# Side-chain edits in a minibinder for a MarR family regulator

The starting design was a 64-residue minibinder that laid two helices against a bacterial MarR family transcriptional regulator.

Target sequence: MYRSKSNPQIVLRPQDVVVLLRLSLQRGPAPTYAALAEELKLTASEIHAGVERAMAAQLLRKDAAGKPAVLLEPLRLFVLHGVRYCFPATRGEMTRGVPTSYAAPPMLALIVQPNEAPPVWPHKAGTVRGAAFYPLYPTVPDAALANPALYELLVLVDAIRGGSLRERALAIAELDKRWSA

Starting binder sequence: MSEEARRQEALRRFAERFVASIRALRRRGYSESYIESYLRILRIYMRDNGGERYLREAEREIRR

All structures and outcomes described here were computed, and none was confirmed by experiment.

On the binder's first helix, Phe14 rested against the target's Pro148, Tyr151 and Glu152, and Arg17 formed a salt bridge with that glutamate. Further along, Phe18 met target Pro105, while Ser21 and Leu25 shared target Leu108.

On the second helix, Ser37, Tyr38 and Ile41 covered a patch that included the target's Val98, Pro99, Thr127 and Val128. The binder's Tyr45 and Asn49 made hydrogen bonds to the target backbone around Leu145. Each candidate below was built from the best design so far and compared with it.

## The surface around target Pro105 and Leu108

The first candidate, Phe18Trp+Arg40Glu, was predicted to stabilize the complex greatly. Binder Trp18 kept the contact with target Pro105 and also reached Tyr151, plausibly because its larger ring system could span both. Position 40 stayed against target Thr127 despite its reversed charge. Binder Arg28 lost its contact with target Val112, and binder Tyr30 its hydrogen bond to the backbone of target Gln113. Neither edit was tested alone, and both were carried forward.

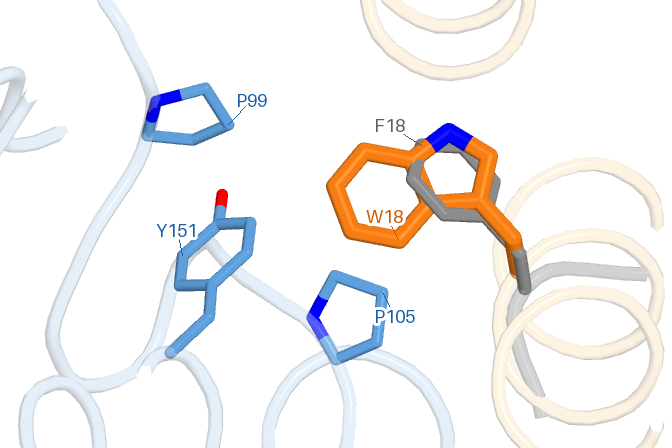
Phe18Trp beside target Pro99, Pro105 and Tyr151, with the old side chain in gray, the new one in orange and target residues in blue. Dashes in these pictures mark polar contacts in a single prediction; the text counts only contacts that most of the models share.

Leu25Arg was predicted to destabilize the complex severely. The leucine had made a nonpolar contact with target Leu108, and with arginine the binder could not be placed reliably. A long, charged side chain probably suited that greasy spot poorly, and Leu25 stayed.

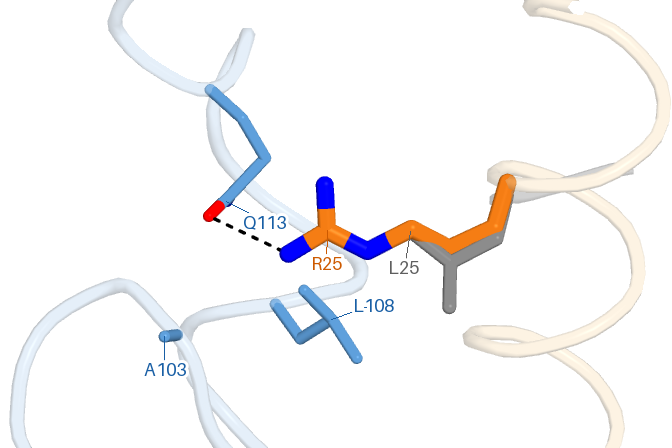
Leu25Arg with target Ala103, Leu108 and Gln113.

For Arg17Ala+Tyr38Ser, the prediction was a large destabilization, and no dependable arrangement emerged. Alanine could not form the salt bridge to target Glu152. Serine lacked the ring that had covered target Pro99, Leu108 and Val128 while holding a hydroxyl against the backbone of Ala103. Either loss might have been responsible, and both edits were dropped.

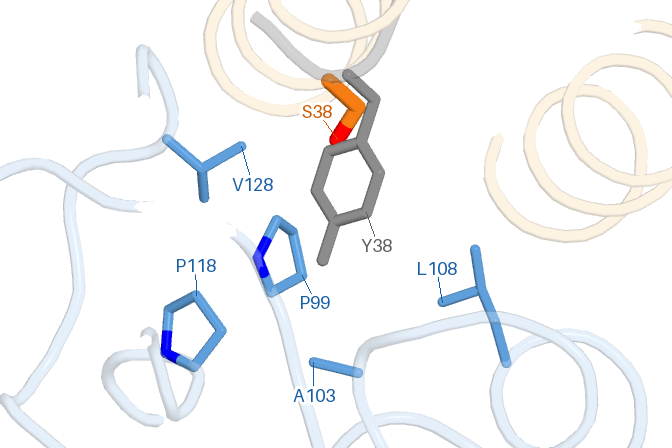
Tyr38Ser among target Pro99, Ala103, Leu108, Pro118 and Val128.

## The first helix opposite target Glu152 and Leu108

Arg17His was predicted to destabilize the complex and was set aside. Histidine made a hydrogen bond to target Glu152 in place of arginine's packing and salt bridge. Elsewhere, binder Ser21 gained a hydrogen bond to the backbone of target Ala109, and binder Ile41 lost touch with target Val98. Although the arginine had sat near the target's similarly charged Arg178, its reach and ion pairing apparently outweighed that repulsion.

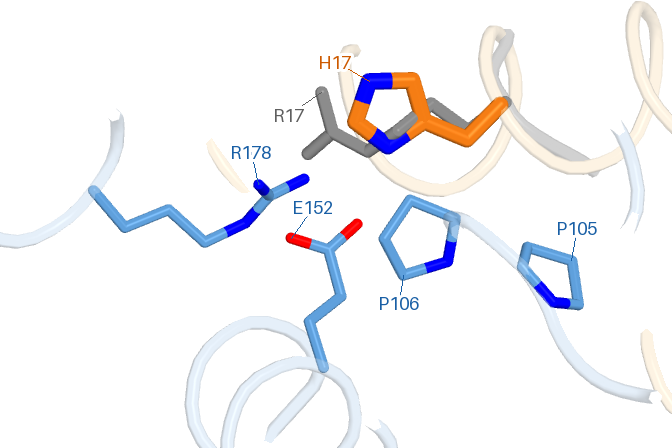
Arg17His near target Pro105, Pro106, Glu152 and Arg178.

At the same position, Arg17Tyr was predicted to destabilize the complex sharply, leaving the binder's placement uncertain. A rigid, neutral ring could not supply a positive charge to target Glu152, and its bulk may have fitted less easily than histidine's. Arg17 remained.

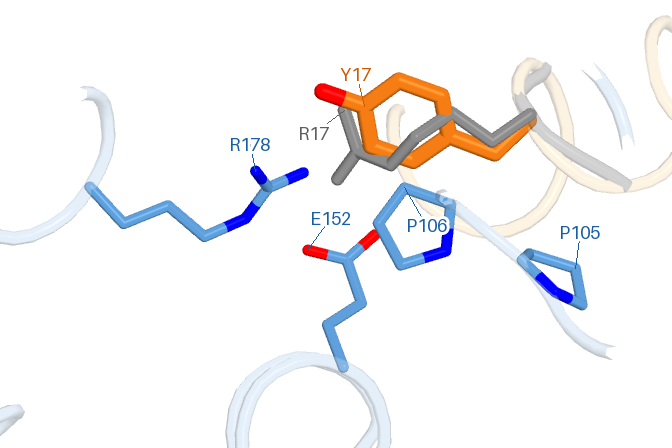
Arg17Tyr near target Pro105, Pro106, Glu152 and Arg178.

Ser21Ile brought a large predicted destabilization and was not kept. The serine had nestled against target Leu108, whereas the isoleucine candidate gave no trustworthy structure. A nonpolar neighbor might seem to invite a larger nonpolar residue, but the helix probably lay too close to the target to admit a branched side chain.

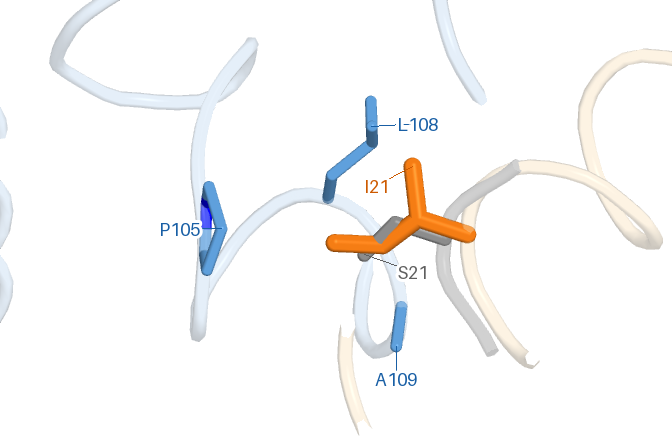
Ser21Ile alongside target Pro105, Leu108 and Ala109.

## The second helix between target Leu145 and Thr127

Asp48Arg was predicted to stabilize the complex. The aspartate had made no consistent contact with the target, while arginine lay against target Leu145. Arginine's long hydrocarbon stem can serve as a packing surface, which may explain the gain. Replacing a negative charge in the vicinity of target Asp142 might also have helped, though no salt bridge appeared. Arg48 joined Trp18 and Glu40 in the best design so far.

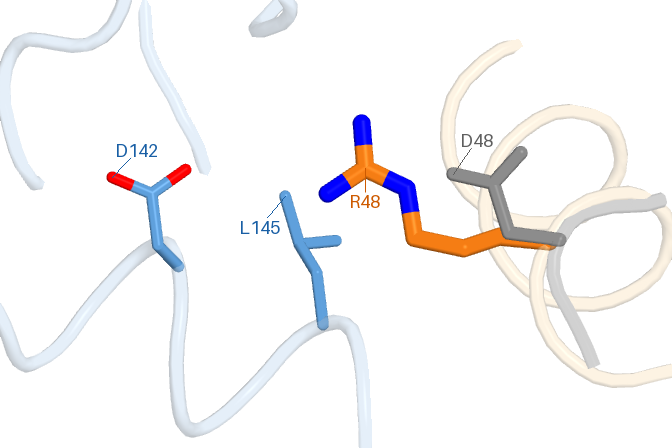
Asp48Arg with target Asp142 and Leu145.

The pair Ser37Tyr+Asn49Val was predicted to destabilize the complex greatly, with no credible binding geometry. Binder Ser37 had touched target Val128 and bonded through its own backbone to target Thr127, a close approach that tyrosine might have crowded. Binder Asn49 had touched target Ala146 and hydrogen-bonded to the backbone of Leu145, which a valine side chain cannot do. The two effects could not be separated, and neither edit was retained.

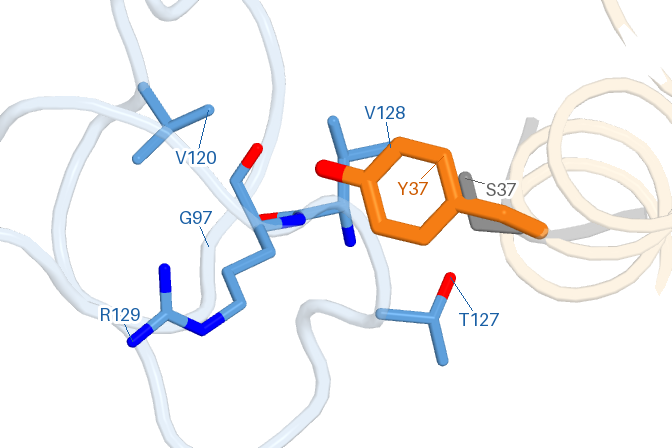
Ser37Tyr, laid onto the earlier design's pose, with target Gly97, Val120, Thr127, Val128 and Arg129.

## The first helix over target Leu108 and Ala109

Leu25Val+Glu40Asp was predicted to destabilize the complex markedly and was discarded. Both shortened side chains kept their partners, Val25 on target Leu108 and Asp40 on target Thr127. Binder Ile44 gained a contact with target Ala125, and binder Arg17 lost one with target Pro106. These modest shifts did not explain so large an effect.

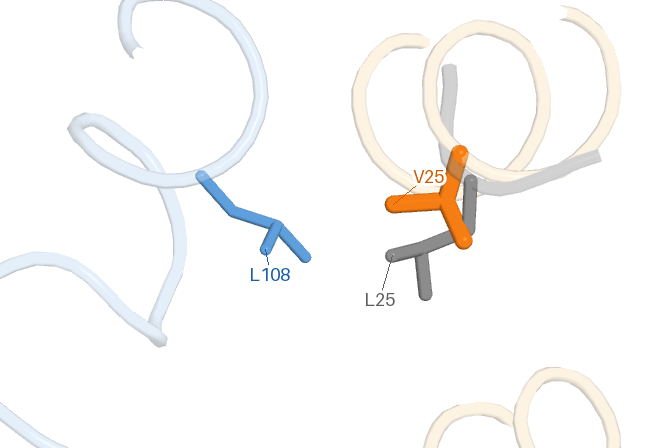
Leu25Val next to target Leu108.

With Ala20Ile+Ser21Leu, the complex was predicted to be far less stable, and the binder found no well-defined position. Its Ala20 had only grazed target Ala109, while its Ser21 had sat against target Pro105 and Leu108. Crowding at position 21 would agree with the Ser21Ile result, although the added bulk at position 20 could have contributed. Both small residues stayed.

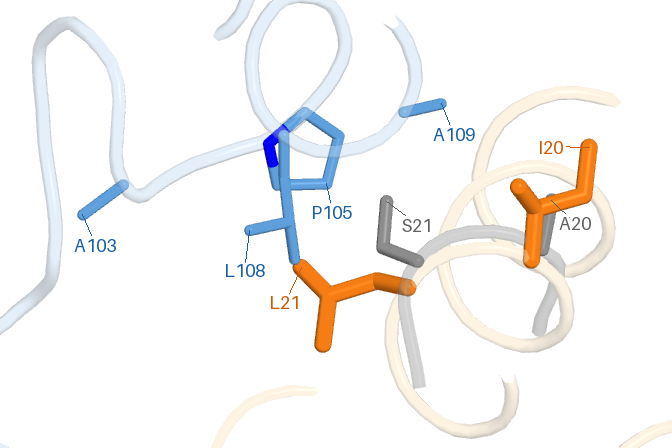
Ala20Ile+Ser21Leu facing target Ala103, Pro105, Leu108 and Ala109.

## The target's Leu145 to Tyr151 stretch

Tyr45Val was predicted to stabilize the complex greatly. The tyrosine had contacted target Leu145, Asn147 and Pro148, with a hydrogen bond to the Asn147 backbone. Valine gave up Asn147, kept the other two and added target Tyr151. Meanwhile, binder Leu11 settled against target Pro148, and binder Ile44 against target Ala125 and Leu145. The smaller side chain may have let both helices seat more closely, making the wider packing worth more than the hydrogen bond. Val45 was carried forward.

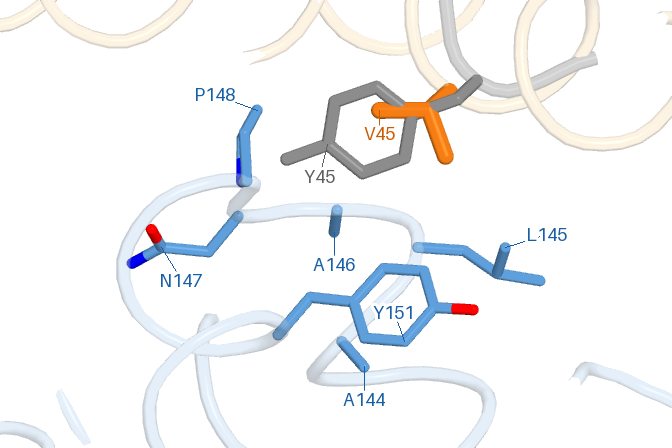
Tyr45Val beside target Ala144, Leu145, Ala146, Asn147, Pro148 and Tyr151.

## The interface rim and the strand at target Val98

Tyr30Phe left predicted stability essentially unchanged. In the loop between the binder's helices, tyrosine had only brushed target Gln113, and phenylalanine made fuller contact with it. Neither that contact nor the hydroxyl seemed to matter much, so Tyr30 remained.

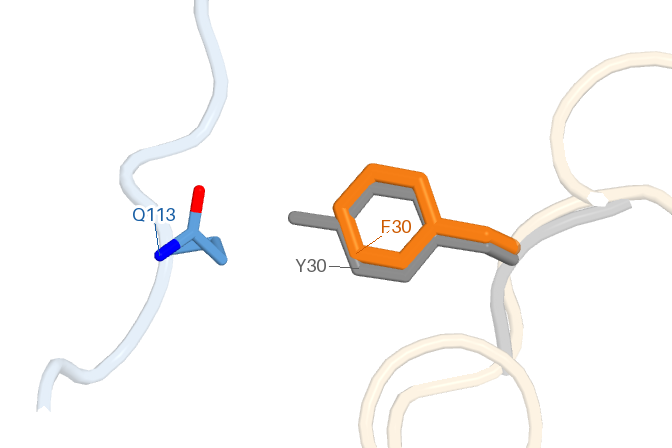
Tyr30Phe next to target Gln113.

Ile41Leu+Asn49Ile was predicted to destabilize the complex. Binder Leu41 held on to target Val98 and Pro99 but lost Gly126. Binder Ile49 still touched target Ala146 and Pro148, without the hydrogen bond to the Leu145 backbone. The binder's Leu11, Ser37 and Ile44 also lost their packing against target Pro148, Thr127 and Ala125, respectively. This suggested a looser overall fit, attributable to either edit or both, and neither was adopted.

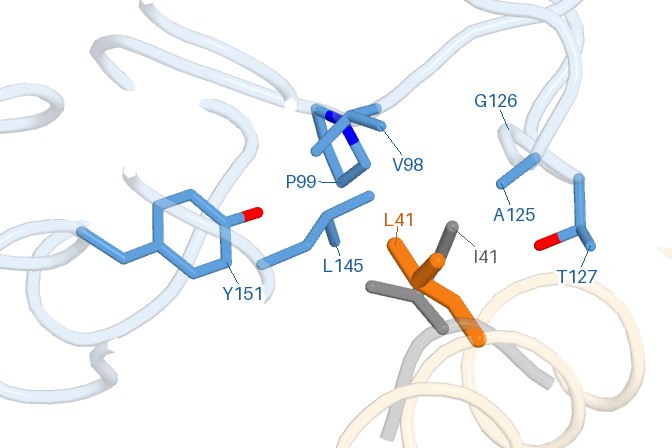
Ile41Leu among target residues including Val98, Pro99, Gly126 and Thr127.

Predicted stability held about level with Arg6Trp. Like the arginine, tryptophan leaned on target Arg27. Exchanging a positive charge for an aromatic ring beside that residue might have looked attractive, but this end of the helix apparently contributed little. Arg6 was kept.

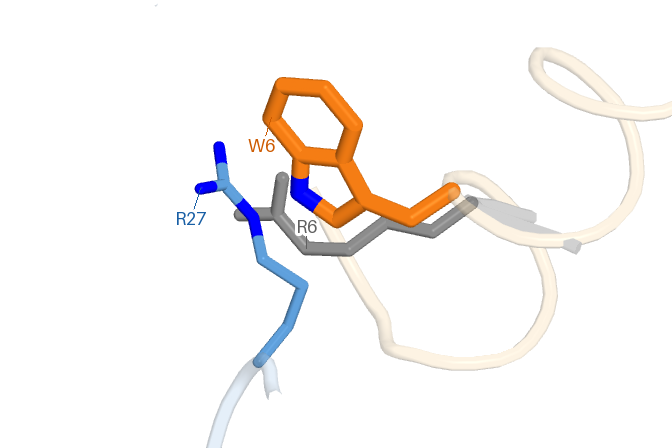
Arg6Trp beside target Arg27.

Tyr30Ser made no appreciable difference to the predicted stability of the complex. Serine gave up the faint contact with target Gln113 and found no lasting partner. Binder Ala24 gained a contact with target Ala109, while binder Leu11 lost its own with target Pro148. Together with Tyr30Phe, this suggested a tolerant loop position, and the best design so far stood.

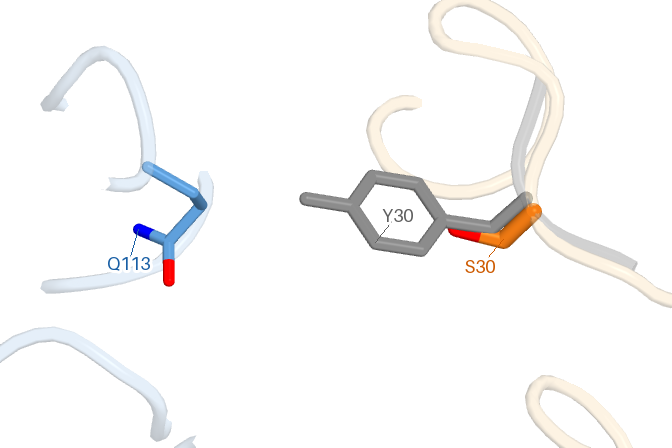
Tyr30Ser with target Gln113.

## The interface as a whole

The best design overall carried Phe18Trp+Arg40Glu+Tyr45Val+Asp48Arg and was predicted to form a far more stable complex than the starting design.

Final binder sequence: MSEEARRQEALRRFAERWVASIRALRRRGYSESYIESYLEILRIVMRRNGGERYLREAEREIRR

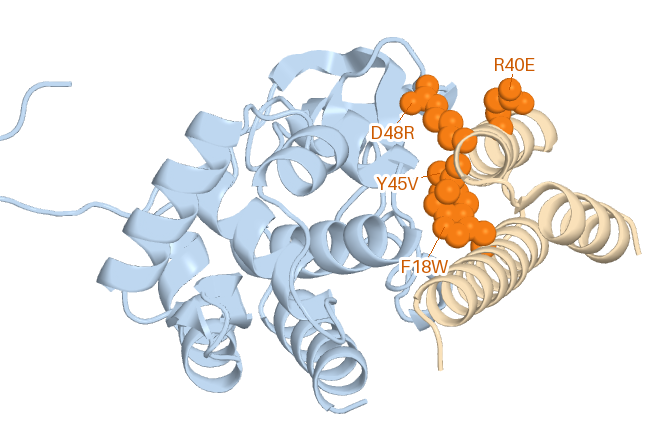
The whole final complex, with the target in pale blue, the binder in pale orange and the side chains that differ from the start as orange spheres.

The predictions favored close nonpolar packing over the target's Leu145, Pro148 and Tyr151. On the binder, that meant a compact valine at 45 and a long arginine at 48, alongside the unedited Phe14. Tryptophan at 18 spanned target Pro105 and Tyr151, though its benefit was seen only together with glutamate at 40.

Along the first helix, the predictions preferred a long, positive side chain at 17 for target Glu152, and a small residue at 21 and leucine at 25 for target Leu108. They also supported keeping the binder's small Ser37, aromatic Tyr38, branched Ile41 and hydrogen-bonding Asn49, with the caution that these were changed only in paired edits. Binder positions 6 and 30 tolerated the replacements tried.

By these predictions, the changes to avoid were bulk at 21, arginine at 25, a ring in place of arginine at 17, and shortening 25 and 40 together. Nonpolar replacements at 49, which forfeit the hydrogen bond to the target backbone, were also suspect.